Q: What is the target, and where does the binder sit on it?

The target sequence is: MEIAHRCQSCGMPLGTGFYGSDEAEKDVSDYCRFCFQQGEFTNKDLTLEQMIQTSVDHMKKELHFSEEKAKELTQTTIPHLKRWKK

The starting design, a 93-residue minibinder, is: NSFLSGFSKAERLAYLFSITLNLVLMMIENGEDFDREEILDRLVDLGTRVILESKRLFLQAIEAFYNNFEDKEAKKFTLRLKRKTIEKAKALQ

Here is the predicted structure of the unmutated complex.
């Protein structure tokens, strides 16, 4: 089983050019550049529910998935990411 | 206001492309049934928009997905997507 290198905020794969940064502007291993910059979340006021709904809305718009299908895919992954765990 | 408001057009498009591709590759990995040709065409259209703004960001995204999905069908889809998107972008130039 391969260890997935995924952003622990939004779930996208991590790789060269897409890592977030700490306060010293060094790459971090857990978050992508779109979610985490200079040691802070770029969307720090975003709630788990809002992150899920943003992903659902995107899937409906771009992939023409139903609300039900989009929620099924996002609700099985996003709540388990490090940022959103209690 | 989007959490992407501080990002360039190229970066916003690359992010949208990347989160869309991530979900599609997860469905392929899970063996989910969907119209792969229709979804491929939608991804080609989105990826073409990324290329026209930044071919570098498009190629970086493709490489990240290729390396982070071990599933053979996911890798095959990613390579096919790369090829079709580059071909379409060339035709538009």

A: The target is a putative zinc ribbon domain-containing protein. Its site combines loops, carrying M12, P13, F18, R33, F34, H64 and F65, with a helical surface that includes H58, M59, E62, L63, L73 and T77. The binder meets it mainly through helix 1, with further contacts from helices 2 and 3 and its loops. All structures and binding effects described here are computed by a model, and none is measured in a laboratory.

Q: What does F7D do in the binder's opening loop?

A: It is predicted to be damaging. The phenylalanine rests against target F34 and Q37, whereas aspartate only grazes Q37. A short, charged side chain is probably a poor substitute for a ring beside an aromatic partner.

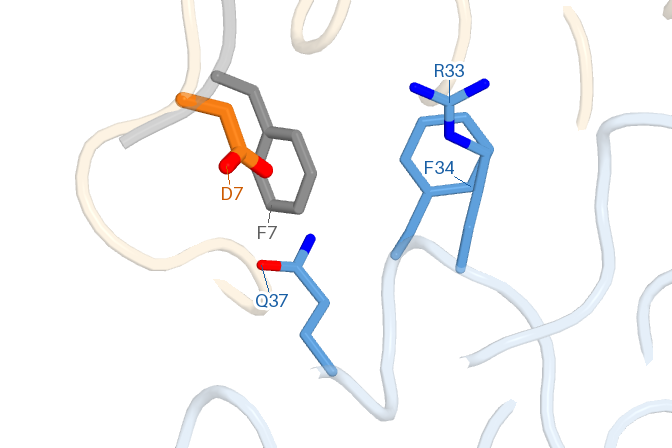
Binder mutation F7D with target R33, F34 and Q37, showing the old side chain in gray, the new one in orange and target residues in blue. In every panel, a dashed line is a polar contact in that particular model; the text follows the consensus of the predictions, so the two can differ.

Q: And M27R, in helix 1?

A: The modelled interaction gets weaker than in the starting design. Methionine touches target F65 and L73, but arginine keeps only F65, and binder M26 loses target T77. The charge likely suits this hydrophobic patch poorly.

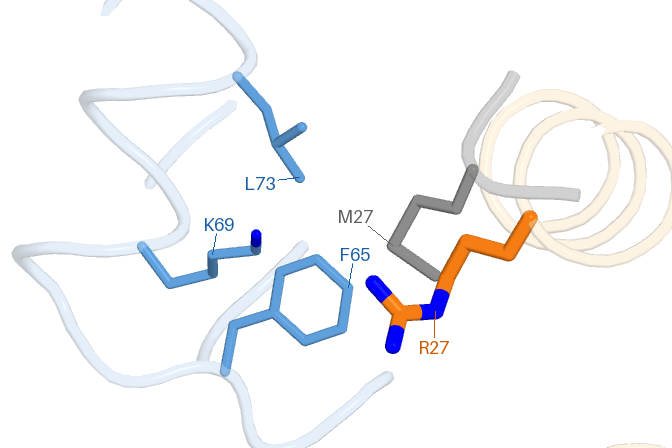
Binder mutation M27R with target F65, K69 and L73.

Q: What about M27I?

A: It is predicted to be tolerated, so the starting design stays in place. Isoleucine keeps the contacts with target F65 and L73, suggesting that nonpolar character matters more here than methionine's exact shape.

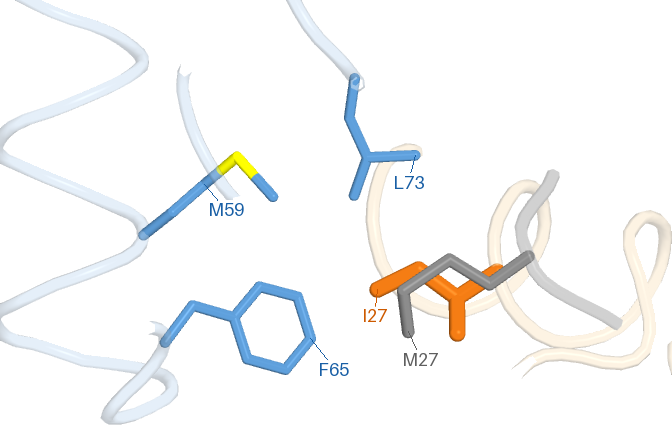
Binder mutation M27I with target M59, F65 and L73.

Q: How does Y15H, also in helix 1, fare?

A: Predicted affinity is about unchanged, and the mutation is not kept. Tyrosine lies against target C10, M12 and F34, while histidine retains only F34. The contacts do not explain why that loss costs so little.

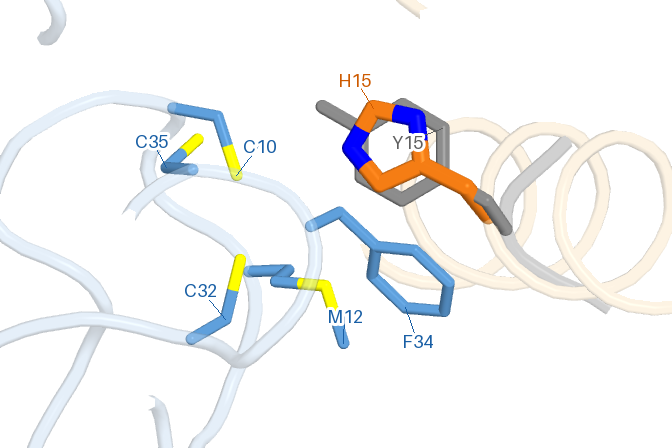
Binder mutation Y15H with target C10, M12, C32, F34 and C35.

Q: What happens with L23Y, further along that helix?

A: Predicted affinity increases greatly, making this mutant the best design so far. Leucine contacts target M59 alone; tyrosine also reaches L73 and T74, so its larger ring probably fills space that leucine leaves open. Elsewhere, binder R49 gains a salt bridge to target E62, while binder N22 loses its hydrogen bond to the backbone of target G11.

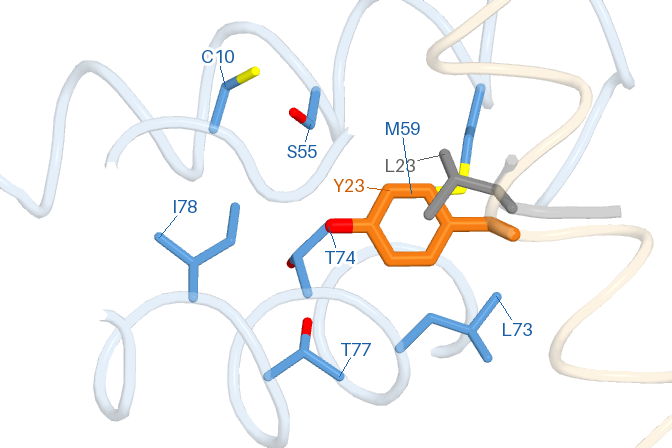
Binder mutation L23Y with target residues including M59, L73, T74 and T77.

Q: With L23Y carried forward, what does F7G do?

A: The calculation disfavors it. Here the phenylalanine contacts target R33, F34 and Q37, and glycine holds none of them. Binder A14 picks up target F34, but that apparently cannot replace the ring. Glycine may also loosen the loop.

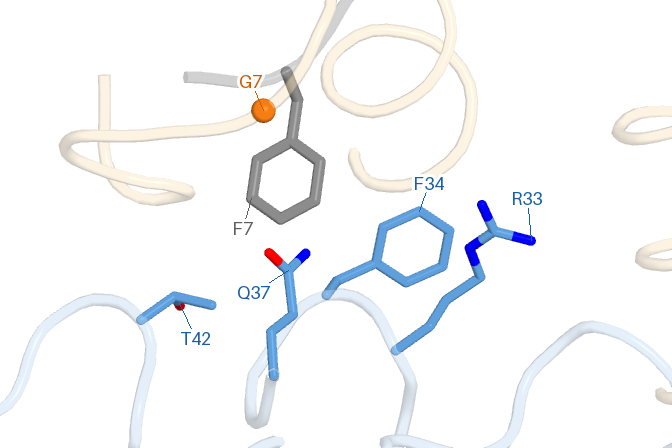
Binder mutation F7G with target R33, F34, Q37 and T42.

Q: And F7M+R42Y, which changes both that loop and helix 2?

A: The pair is predicted to be damaging relative to the L23Y design. Methionine keeps target F34 but gives up R33 and Q37. Binder R42 touches target L63 and hydrogen-bonds to H64; tyrosine keeps L63 but bonds to target E62 instead. Either mutation, or both, could be responsible.

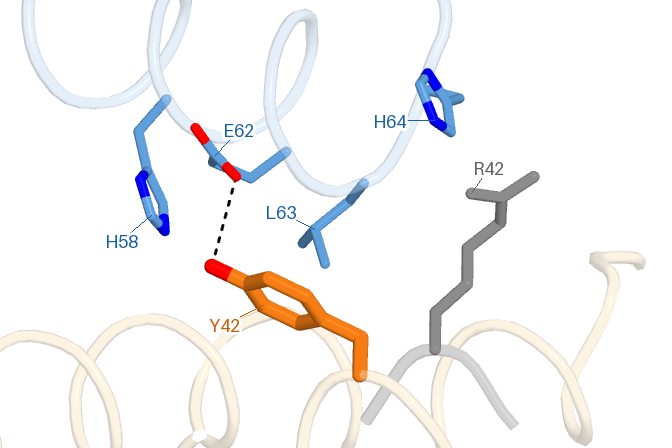
Binder mutation R42Y with target H58, E62, L63 and H64.

Q: What is the outcome for T20Y, in helix 1?

A: Predicted affinity decreases. Threonine touches target L63, while tyrosine adds target H58, M59 and E62, including a hydrogen bond to the H58 backbone. However, binder V24 and I39 both lose target L63, and binder M27 loses target K69. The bulky ring may make its own contacts at its neighbors' expense.

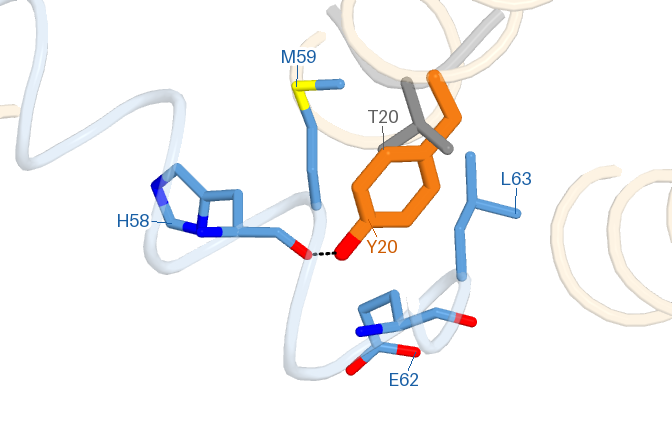
Binder mutation T20Y with target H58, M59, E62 and L63.

Q: How about R42Q on its own?

A: It is disfavored by the calculation, leaving the L23Y mutant as the best design so far. Arginine lies along target L63 and H64 and hydrogen-bonds to the latter. Glutamine only skims that region, perhaps because it lacks the reach.

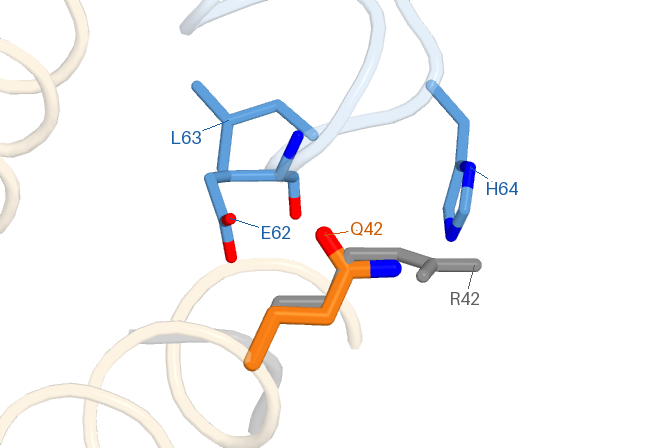
Binder mutation R42Q with target E62, L63 and H64.

Q: What does E11D do, early in helix 1?

A: It is predicted to be advantageous and joins L23Y. Both acids form a salt bridge with target R33 and touch target F34, and the bridge from binder R49 to target E62 disappears. The contacts therefore do not explain the gain, though a shorter side chain might hold its charge in place more easily.

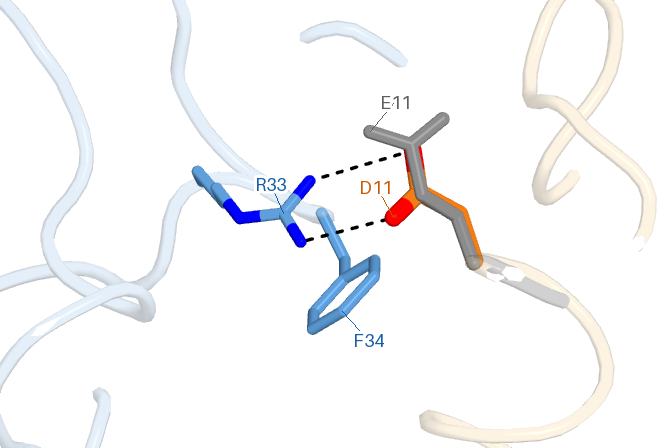
Binder mutation E11D with target R33 and F34.

Q: On that background, what about I39R+R49L in helix 2?

A: The modelled interaction gets weaker. Arginine keeps isoleucine's contact with target L63, hydrogen-bonds to its backbone and reaches target F65. Leucine at 49 gives up a marginal contact with target E62. Putting a charge against hydrophobic residues may be costly, but the two effects cannot be separated.

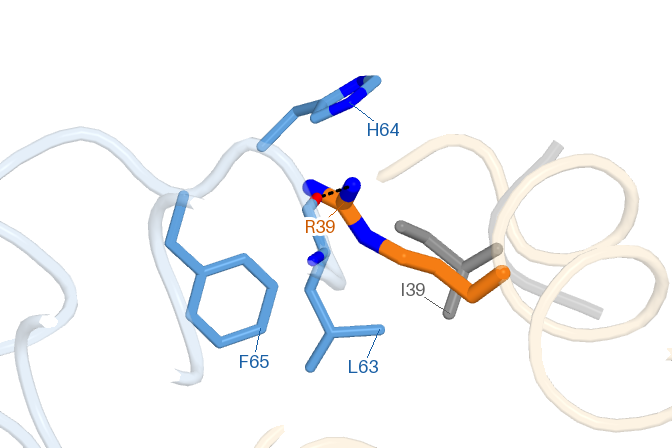
Binder mutation I39R with target L63, H64 and F65.

Q: And A64I+F65N, in the binder's helix 3?

A: This mutant is predicted to be tolerated, without displacing L23Y+E11D. Isoleucine settles against target P13, L14, G15 and F18, where alanine has faint contact at most. Asparagine largely loses the phenylalanine's hold on target P13, so gain and loss may cancel.

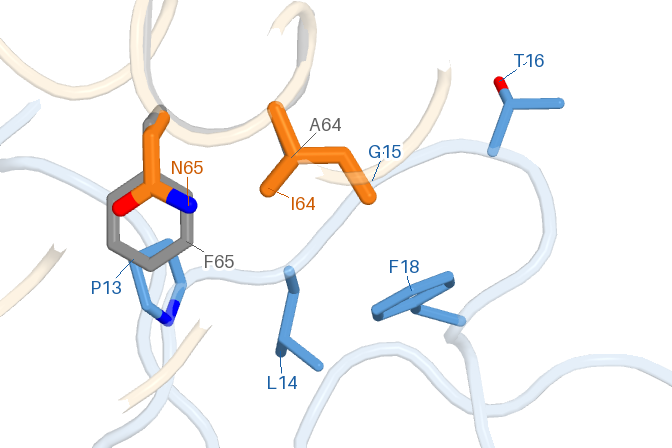
Binder mutations A64I+F65N with target P13, L14, G15, T16 and F18.

Q: What does Y23S do?

A: Predicted affinity decreases. Serine still touches target M59 but loses L73 and T74. Leucine misses those same residues, which supports the inference that tyrosine's advantage lies in spanning this patch.

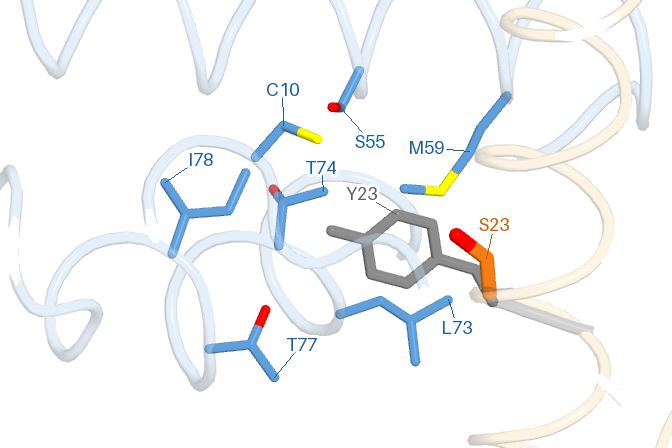
Binder mutation Y23S with target residues including M59, L73, T74 and T77.

Q: How does Y15F compare with the best design so far?

A: The calculation has no clear preference, so tyrosine stays. Phenylalanine keeps target C10 and F34 while losing M12. Taken with the histidine mutant, this suggests that a ring against target F34 is enough and the hydroxyl is dispensable.

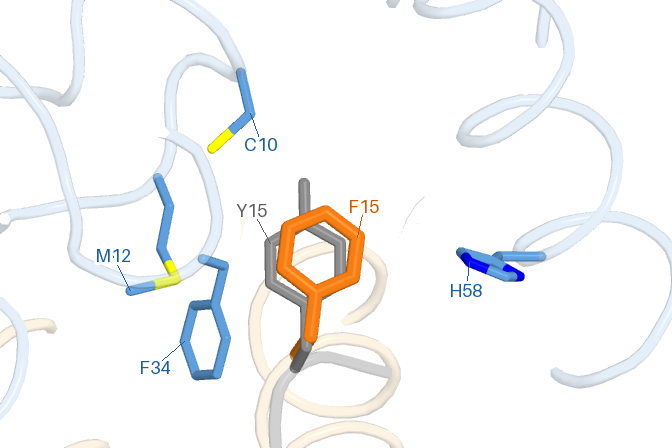
Binder mutation Y15F with target C10, M12, F34 and H58.

Q: And L16A, next door?

A: The modelled interaction gets stronger, and L16A is carried forward. Leucine leans on target H58 and E62, whereas alanine just brushes H58. Meanwhile, binder Y15 and T20 gain contact with target H58, and binder F3 with target F34. Removing bulk may let the surrounding residues sit closer.

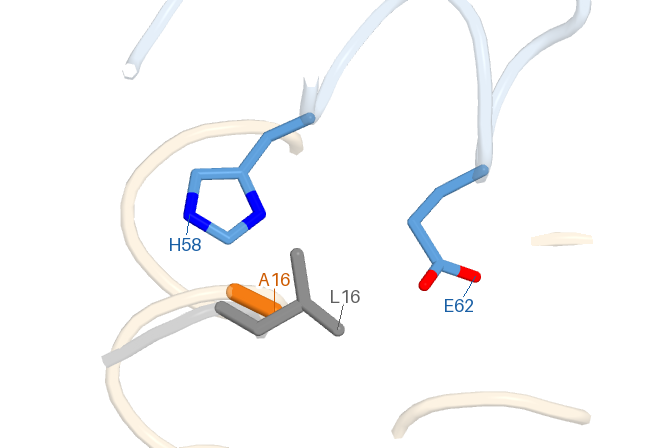
Binder mutation L16A with target H58 and E62.

Q: What happens with L46F+F65S, in binder helices 2 and 3?

A: The pair is favored by the calculation, and both mutations are kept. Phenylalanine at 46 touches target E62, as leucine does. Serine at 65 nearly lets go of target P13, while binder A64 gains target P13 and F18. Binder Y23 also gains a hydrogen bond to target T77. The binder may seat itself differently, but neither mutation can be credited alone.

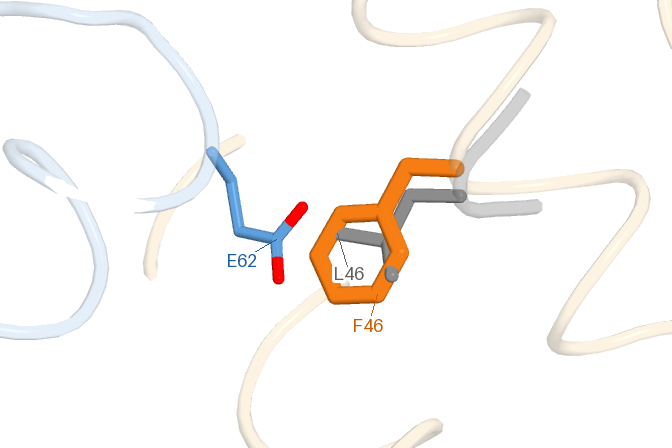
Binder mutation L46F with target E62.

Q: From there, what does R42K+F46I do in helix 2?

A: Predicted affinity stays about level, so the pair is not adopted. Lysine preserves arginine's contacts with target L63 and H64 without the hydrogen bond, and isoleucine still meets target E62. A long, basic side chain may suffice at 42, and a ring may be unnecessary at 46, although the effects could offset each other.

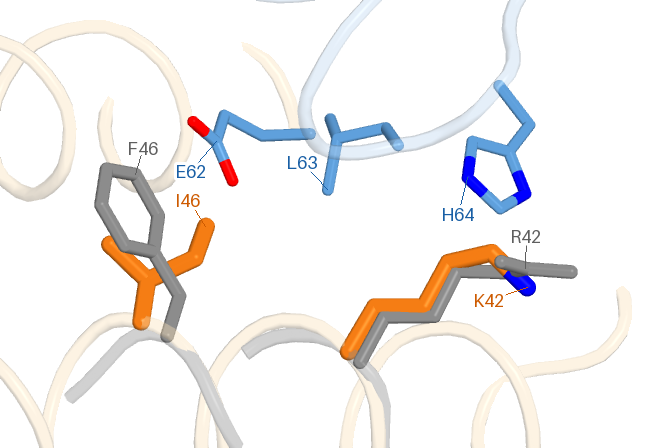
Binder mutations R42K+F46I with target E62, L63 and H64.

Q: Which design comes out best overall?

A: It carries E11D+L16A+L23Y+L46F+F65S. Its interface is modelled with confidence, and the calculation favors it over the starting design by a wide margin.

Its sequence is: NSFLSGFSKADRLAYAFSITLNYVLMMIENGEDFDREEILDRLVDFGTRVILESKRLFLQAIEASYNNFEDKEAKKFTLRLKRKTIEKAKALQ

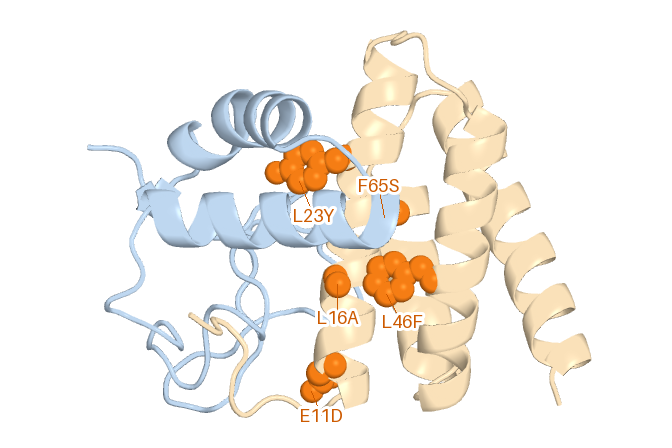
The whole final complex, with the target in pale blue, the binder in pale orange and the side chains that differ from the start as orange spheres.

Q: What does this target want from a binder?

A: The predictions favor an interface built on helix 1, with tyrosine at binder position 23 spanning target M59, L73 and T74. Along that helix they prefer aspartate at 11 opposite target R33, and small residues near target H58: alanine at 16 and threonine at 20. They accept any of the tested rings at 15, and methionine or isoleucine at 27 against target F65 and L73.

On the flanks, they favor phenylalanine at binder position 7 against target F34, and a long, basic side chain at 42 along target L63 and H64. Binder F46 and S65 are supported only as a pair.

The predictions argue against losing the ring at binder position 7 or 23, and against arginine at 27, tyrosine at 20, glutamine at 42 and the pair I39R+R49L. Extra contacts from one side chain do not reliably raise predicted affinity, so each mutation is best judged together with what its neighbors gain or lose.